Designing a nanobody against an Undibacterium 4'-phosphopantetheinyl transferase superfamily protein

How can a binder cover greasy side chains while also accommodating the charges and exposed backbone beside them? That is the problem posed by this site on a 4'-phosphopantetheinyl transferase superfamily protein from Undibacterium. Its helices present aromatic and aliphatic groups, acidic residues lie nearby, and its loops offer hydrogen-bonding partners.

The target sequence: MCIDNQRGMVPTLFVNGRQIHVSISHASGVSCAALSLDTKIGVDLVDLNEISAEDDLLQTAKLFLSPSIATSLAHSNRHEFRFNFGVEWAKREASLKCLGLPIIEWTQNDPCLPNDMIVEFMSIGSRYVLAQARLHV

The starting nanobody, 118 residues long: QVQLQESGGGLVQAGGSLRLSCAASGTDYTFDTMGWYRQAPGKERELVAGIKILGRTNYADSVKSRFTISRDNAKNTVYLQMNSLKPEDTAVYYCAAEVEALDGVTYWGQGTQVTVSS

Predicted starting complex, target first:
């Protein structure tokens, strides 16, 4: 088993010469990895404590998330905003990582749109949200 | 190719203020973390302030309450407002930007001189 984790490149894993898809994400105090034998995969871990309570993140949502998601977040009540934003952010980053892309602004030609992706999320305690994206096989 | 261009450095009297800017170009993506480091002659480069894309900040103890970092994600630009400047703030200030999705690649600017006279 070897891992080729070069700077500026998507990490790759080989077992018996066979490439296995891998995605890694780090947040303060927690790290995760996802492995897939047959499809590209992206994972993103969001620490909800990194989401500033004083910052209006609606402008950030308008830049990086779809218009429908940004509108939905604008209607979130104050008690749910941090969590809802964290979920959508984690999903966005996981989807981009699945395609080997860094953070880019959302546009009508978004690279995630033409792909048939399965995107799921879960909570880890009350502090973290983990999202995973993979291509439909 | 990613380029970080600092501006706003210069000569200022103690107690004065400067605002540094760093604009990223050569890319259609943005950065998980942007920040400022400084290096005075004969000293190691040290972190001054950092800001994550979702707004969380951190500061060196020596600049807390005097310096404020901010970023404009639409312009891919980070700012450092430096107030109540002291002679010991004299250094070359470097912009840094990090992309987590590309396994933590860090880009650096060429630096801008800040000189604080007494």
């Amino acid at each position: 088993m070897c891992i080729d984790n070069q700077r500026g490149m998507v990490p790759t894993l080989f077992v018996n010469g066979r490439q296995i898809h891998v995605s890694i994400s780090h947040a303060s105090g927690v790290s995760c990895a996802a492995l897939s034998l047959d499809t590209k995969i992206g994972v993103d871990l969001v620490d909800l404590n990194e989401i500033s309570a004083e910052d209006d993140l609606l402008q950030t949502a308008k830049l990086f998330l779809s218009p429908s998601i940004a509108t939905s977040l604008a209607h979130s009540n104050r008690h749910e905003f941090r969590f809802n934003f964290g979920v959508e952010w984690a999903k966005r980053e996981a989807s981009l990582k699945c395609l080997g892309l860094p953070i880019i602004e959302w546009t009508q030609n978004d690279p995630c749109l033409p792909n048939d992706m399965i995107v799921e999320f879960m909570s880890i305690g009350s502090r973290y949200v983990l999202a995973q994206a993979r291509l439909h096989v | 190719q990613v380029q970080l261009q600092e501006s706003g450095g210069g000569l200022v009297q103690a107690g004065g203020s400067l605002r540094l800017s760093c604009a990223a170009s050569g890319t259609d993506y943005t950065f998980d973390t942007m920040g400022w480091y400084r290096q005075a002659p004969g000293k190691e480069r040290e972190l001054v302030a950092g800001i994550k894309i979702l707004g969380r900040t951190n500061y060196a103890d020596s600049v807390k309450s005097r310096f404020t970092i901010s970023r404009d994600n639409a312009k891919n630009t980070v700012y450092l407002q430096m107030n109540s400047l002291k002679p010991e703030d004299t250094a070359v200030y470097y912009c840094a930007a990090e992309v987590e999705a590309l396994d933590g690649v860090t880009y650096w600017g060429q630096g801008t001189q800040v000189t604080v006279s007494s």

Every structure and outcome here is a model's prediction, untested by experiment. Residues are numbered sequentially along each chain, with no antibody scheme. Mutations are always in the binder, and each design is built on the best design so far and compared with it.

1. After A101L in CDR3, how well does the nanobody bind? Result: probably about as well as before. Alanine touches target P102, and leucine also reaches target V10, K97 and L101. Binder T30 meanwhile loses its packing against target I103, which may offset the extra surface. Alanine stays.

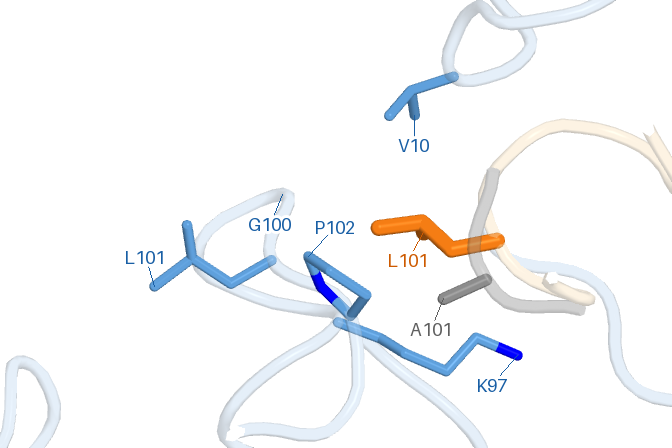
A101L near target V10, K97, L101 and P102, with the old side chain gray, the new one orange and target residues blue. The close-ups each come from a single predicted structure, whose polar contacts are dashed; some don't hold up in repeat predictions, and the text doesn't count them.

2. Is complex formation favoured or disfavoured by T30S in CDR1? Result: favoured, the model predicts. Serine lacks threonine's methyl group but still meets target F64 and I103 and keeps the backbone hydrogen bond to I103. Binder L102 loses its backbone bond to target G8, so the contacts do not explain the gain. T30S carries forward.

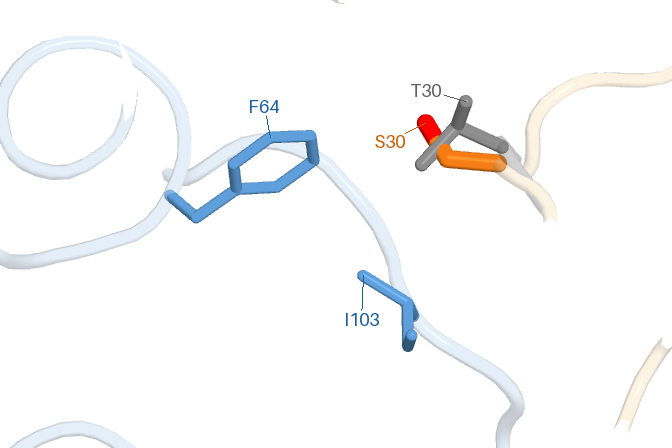
T30S beside target F64 and I103.

3. G104Q in CDR3: good idea or bad idea? Result: neither, as predicted binding holds steady. Neither residue makes lasting contact with the target, which may explain the indifference, although binder L102 regains its bond to target G8 and binder D103 meets target Q6. Glycine stays.

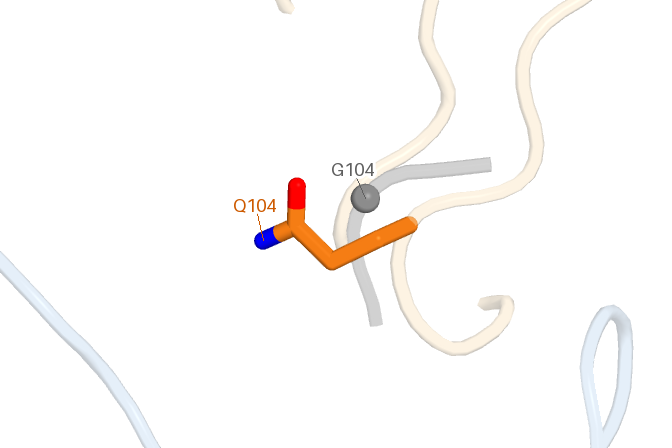
G104Q, with no target residue close enough to be drawn.

4. With L54F in CDR2, how does binding fare? Result: probably less well than before. Leucine rests against target F85 and W89, and phenylalanine adds target E50 and I51. It touches more, but a broad, rigid ring may suit this space less well than an aliphatic chain. Leucine stays.

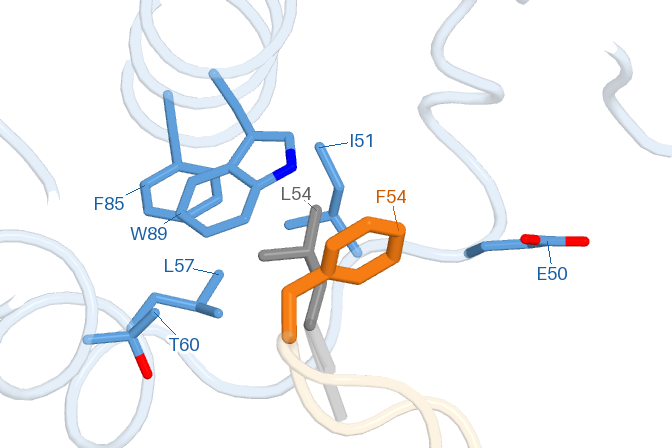
L54F among target E50, I51, F85 and W89.

5. Do L102Y and D103G together, in CDR3, favour or disfavour the complex? Result: they are predicted to favour it. Leucine lies against target G8, whereas tyrosine spreads across target G8, M9 and P102. Glycine gives up aspartate's hydrogen bond to target N5 and only grazes that residue. Broader coverage or a freer loop could help, but we cannot divide the credit. Both mutations carry forward.

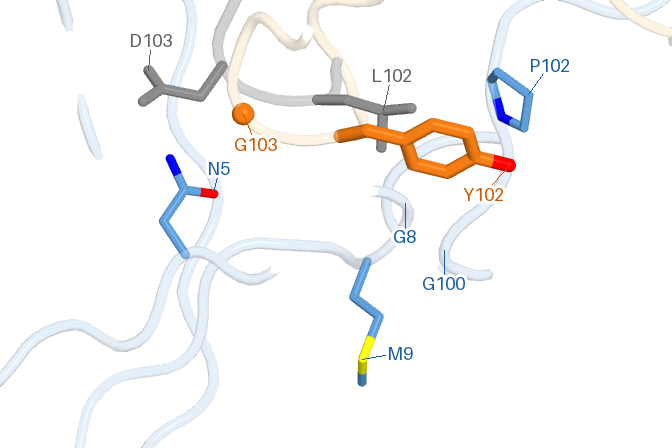
L102Y and D103G near target N5, G8, M9 and P102.

6. Is K52H in CDR2 a good or a bad idea? Result: neither, with little change in computed binding. Lysine forms a salt bridge with target E50, while histidine makes no persistent contact. The bridge seems dispensable, perhaps because binder R56 gains a backbone bond to E50. Lysine stays.

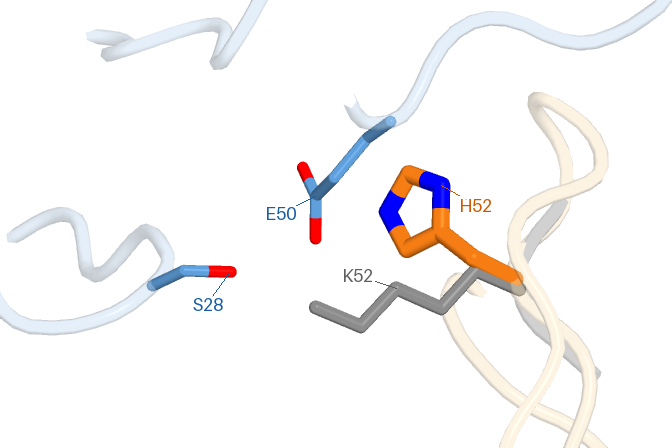
K52H near target S28 and E50.

7. How well does the nanobody bind after D28R in CDR1? Result: probably less well. Both side chains merely brush target I104, so direct contacts give no explanation. Reversing the charge may be unwelcome with target R7 in the vicinity. Aspartate stays.

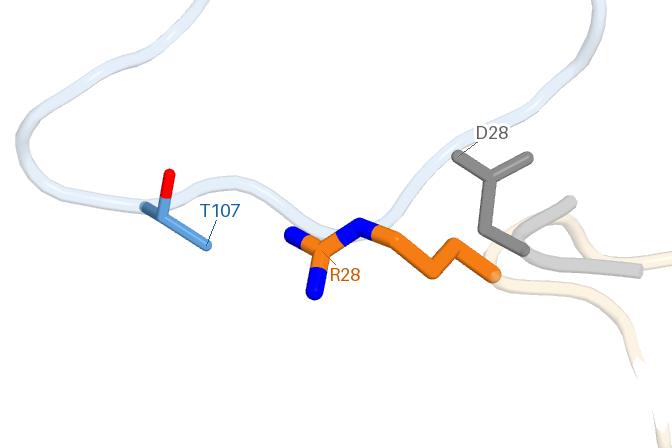
D28R near target T107.

8. Is the complex favoured or disfavoured by S30L in CDR1 with G103D in CDR3? Result: strongly disfavoured, in the prediction. Leucine keeps serine's contacts with target F64 and I103, and aspartate restores the hydrogen bond to target N5. Yet binder I53, A74 and Y102 lose touch with target F64, L63 and M9, respectively. Bulk at position 30 might prop the surfaces apart, but either mutation could be responsible. Neither is kept.

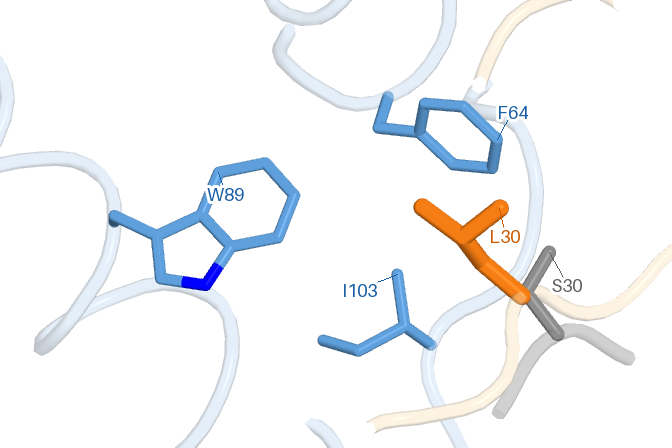
S30L beside target F64, W89 and I103.

9. What about L54I in CDR2, good idea or bad? Result: neither, since predicted affinity is about the same. Isoleucine keeps target F85 and W89, loses target L57 and gains a backbone bond to target S52. The position seems to accept either aliphatic shape more readily than phenylalanine. Leucine stays.

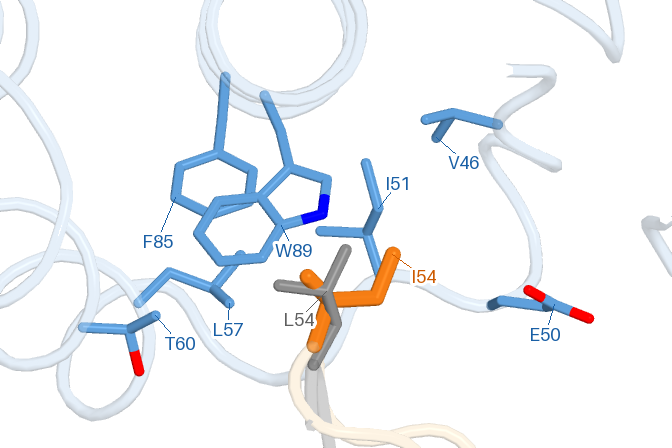
L54I among target I51, L57, F85 and W89.

10. After I53L in CDR2, how well does the nanobody bind? Result: probably less well than before. Both isomers touch target F64, W89 and I103. With leucine, however, binder S30 loses its packing against I103, binder N73 leaves F64, and binder E100 loses a hydrogen bond to the backbone of target H26. Isoleucine's branching may seat its neighbours better, and it stays.

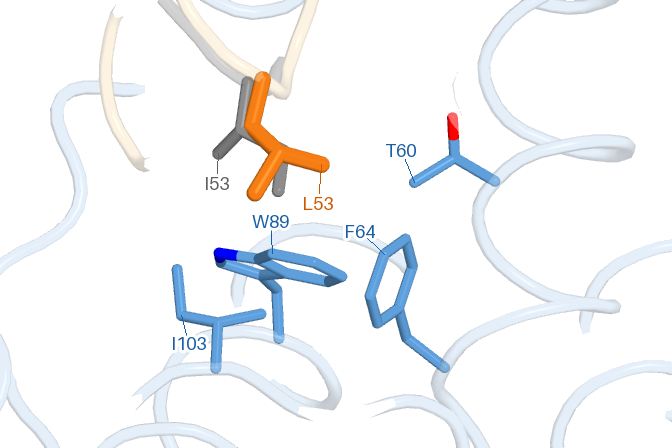
I53L against target F64, W89 and I103.

11. Does D32G in CDR1 favour or disfavour the complex? Result: the model disfavours it. Aspartate sits near target E93, so we might expect relief from removing a like charge. But glycine makes no lasting contact, binder S30 loses its packing against target I103, and binder E100 loses its bond to target H26. Aspartate may help organise the loops, and it stays.

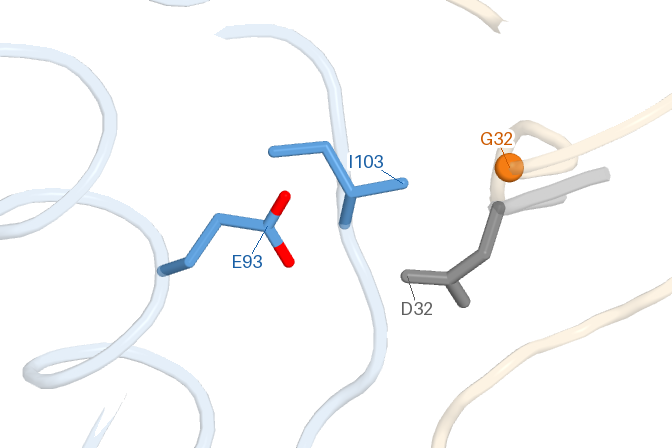
D32G near target E93 and I103.

12. Y102G in CDR3: good idea or bad idea? Result: bad, as predicted binding drops. Glycine makes backbone hydrogen bonds with target G8 and M9, but tyrosine's packing against those residues and target P102 is gone, as is the bond from binder E100 to target H26. Backbone bonds apparently cannot replace the ring. Tyrosine stays.

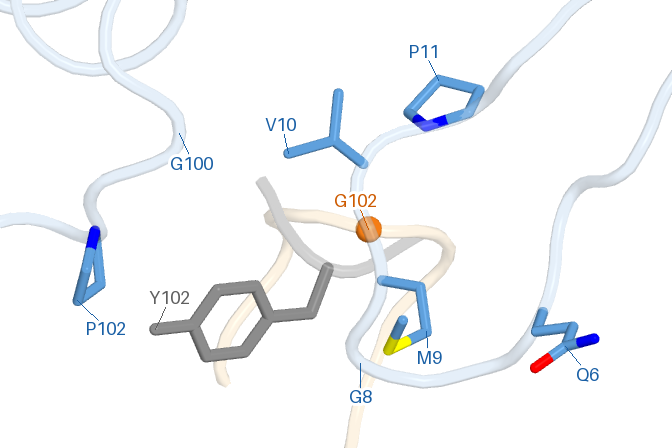
Y102G near target G8, M9 and P102.

13. How does binding fare with Y29L in CDR1? Result: probably far less well. Leucine still touches target P102, but the nanobody settles into a different position. Binder S30 loses its packing against target I103, and binder E100 loses both its bond to target H26 and its salt bridge with target K97. A flat ring against proline may help fix the orientation. Tyrosine stays.

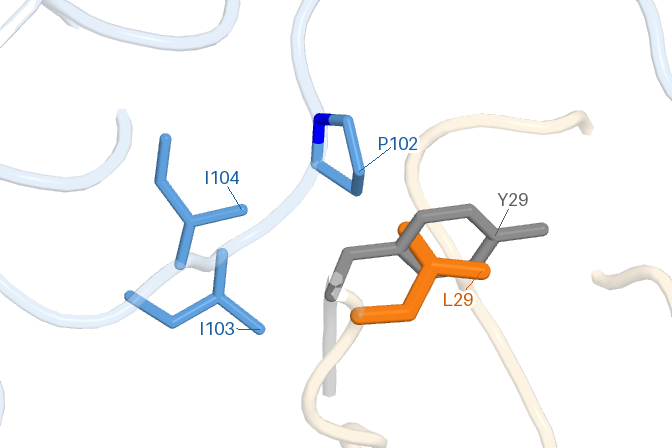
Y29L beside target P102, I103 and I104.

14. Is complex formation favoured or disfavoured by Y102V in CDR3? Result: disfavoured, by prediction. Valine touches target G8 and bonds to its backbone, but does not reach target M9 or P102 as tyrosine does. Binder E100 again loses target H26. As with glycine, the residue seems too small to span these loops. Tyrosine stays.

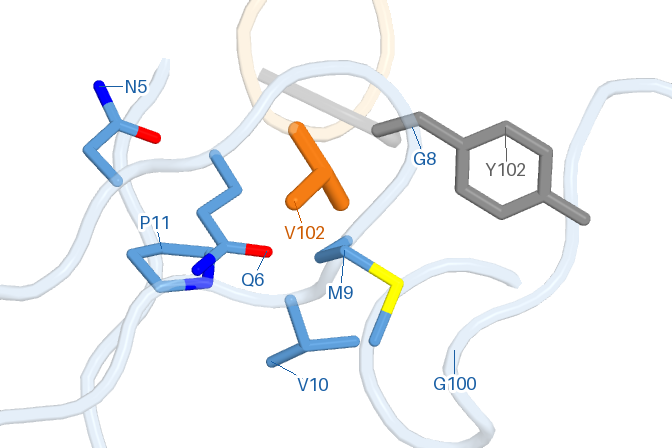
Y102V near target G8, M9 and V10.

15. Is I53R in CDR2 a good or a bad idea? Result: bad, with a large fall in predicted binding. Arginine keeps target W89 and I103 and gains a salt bridge with target E93. But it loses target F64, the nanobody moves, and the same neighbouring contacts disappear as with leucine. A charge pair seems a poor exchange for a close hydrophobic fit. Isoleucine stays.

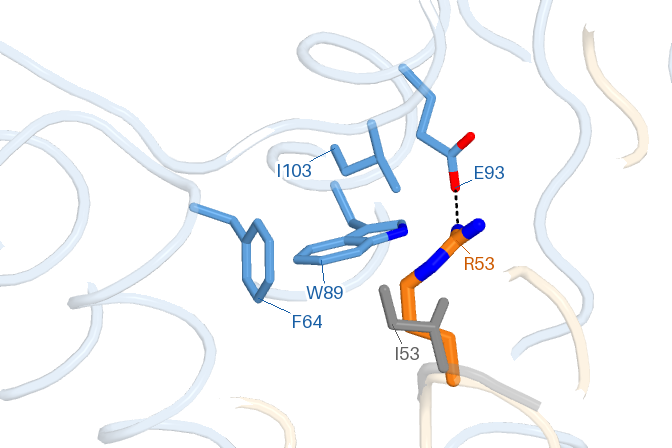
I53R among target F64, W89, E93 and I103.

16. After R56G in CDR2, how well does the nanobody bind? Result: probably better than before. Arginine lies against target E50 and hydrogen-bonds to the backbone of target N49. Glycine instead bonds backbone to backbone with E50, and binder L54 gains target I51, although binder N73 leaves target F64. Removing the long side chain may let the loop nestle closer. R56G carries forward.

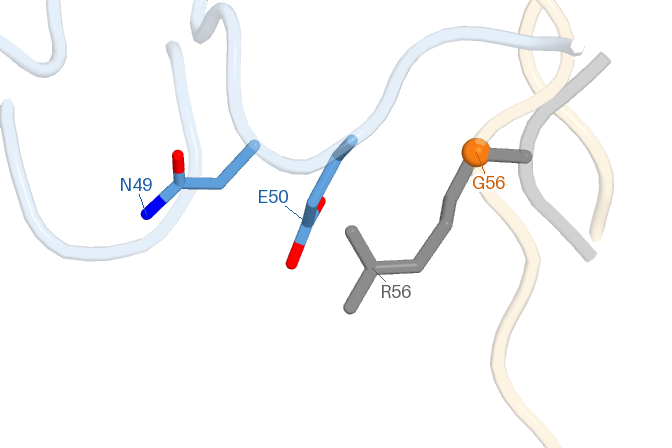
R56G beside target N49 and E50.

17. Does D32V in CDR1 favour or disfavour the complex? Result: it is predicted to disfavour it strongly. Valine removes the like charge near target E93 and touches target I103, but the nanobody is displaced and binder E100 loses target S25 and H26. As with glycine, the loss suggests that aspartate supports the arrangement of the loops. It stays.

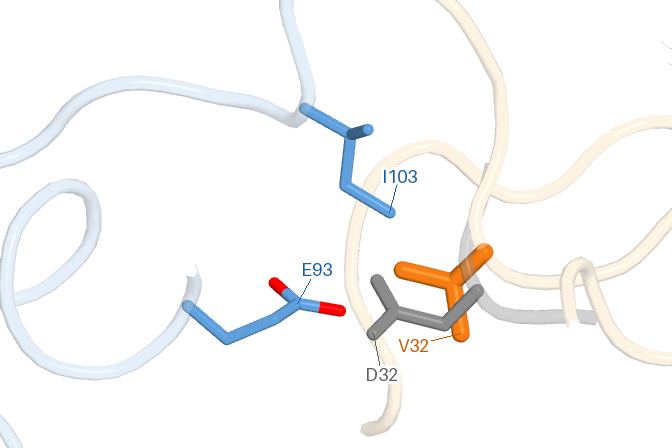
D32V near target E93 and I103.

18. Y29K in CDR1: good idea or bad idea? Result: bad, as predicted binding falls steeply. Tyrosine now contacts target R7 as well as P102. Lysine keeps only P102, and binder A101 loses its own contact with that proline. A positive charge near R7 may add to the cost, but leucine's result suggests that the missing ring is the common problem. Tyrosine stays.

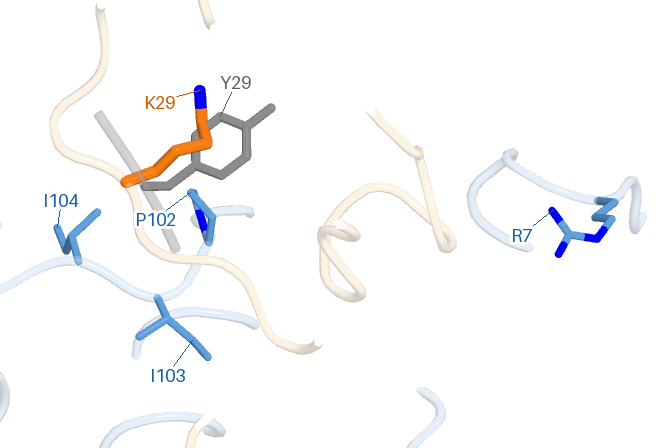
Y29K near target R7, P102 and I103.

The best design overall is design 16, which carries T30S, R56G, L102Y and D103G. It is predicted to bind far better than the starting nanobody, and its interface is modelled with confidence.

Its sequence: QVQLQESGGGLVQAGGSLRLSCAASGTDYSFDTMGWYRQAPGKERELVAGIKILGGTNYADSVKSRFTISRDNAKNTVYLQMNSLKPEDTAVYYCAAEVEAYGGVTYWGQGTQVTVSS

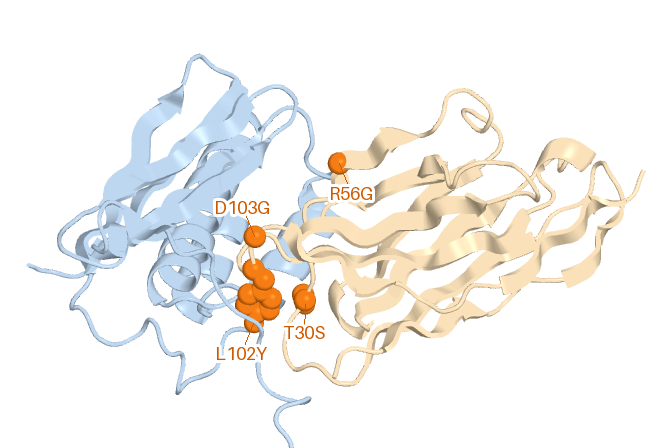
The final complex, with the target pale blue, the binder pale orange and side chains that differ from the start shown as orange spheres.

So what does this target want? The predictions favour aliphatic side chains on its hydrophobic patch: isoleucine at binder 53 against target F64, W89 and I103, and leucine or isoleucine at binder 54 against target F85 and W89. They favour tyrosines at binder 29 and 102, both lying against target R7 and P102, with the latter also covering G8 and M9. Small residues suit binder 30 and 56, where serine and glycine make backbone bonds to target I103 and E50. Glycine at binder 103 is favoured in combination with tyrosine at 102.

The predictions also favour keeping binder D28, which ends up paired with target R7, and binder D32, despite its like-charged neighbour. Binder E100 is never mutated, but its bond to target H26 disappears in many of the designs predicted to bind less well.

They argue against replacing either tyrosine with the non-aromatic residues tried, putting phenylalanine at binder 54, or reshaping or charging binder 53. An added contact or salt bridge is a poor guide here unless the rest of the interface stays seated.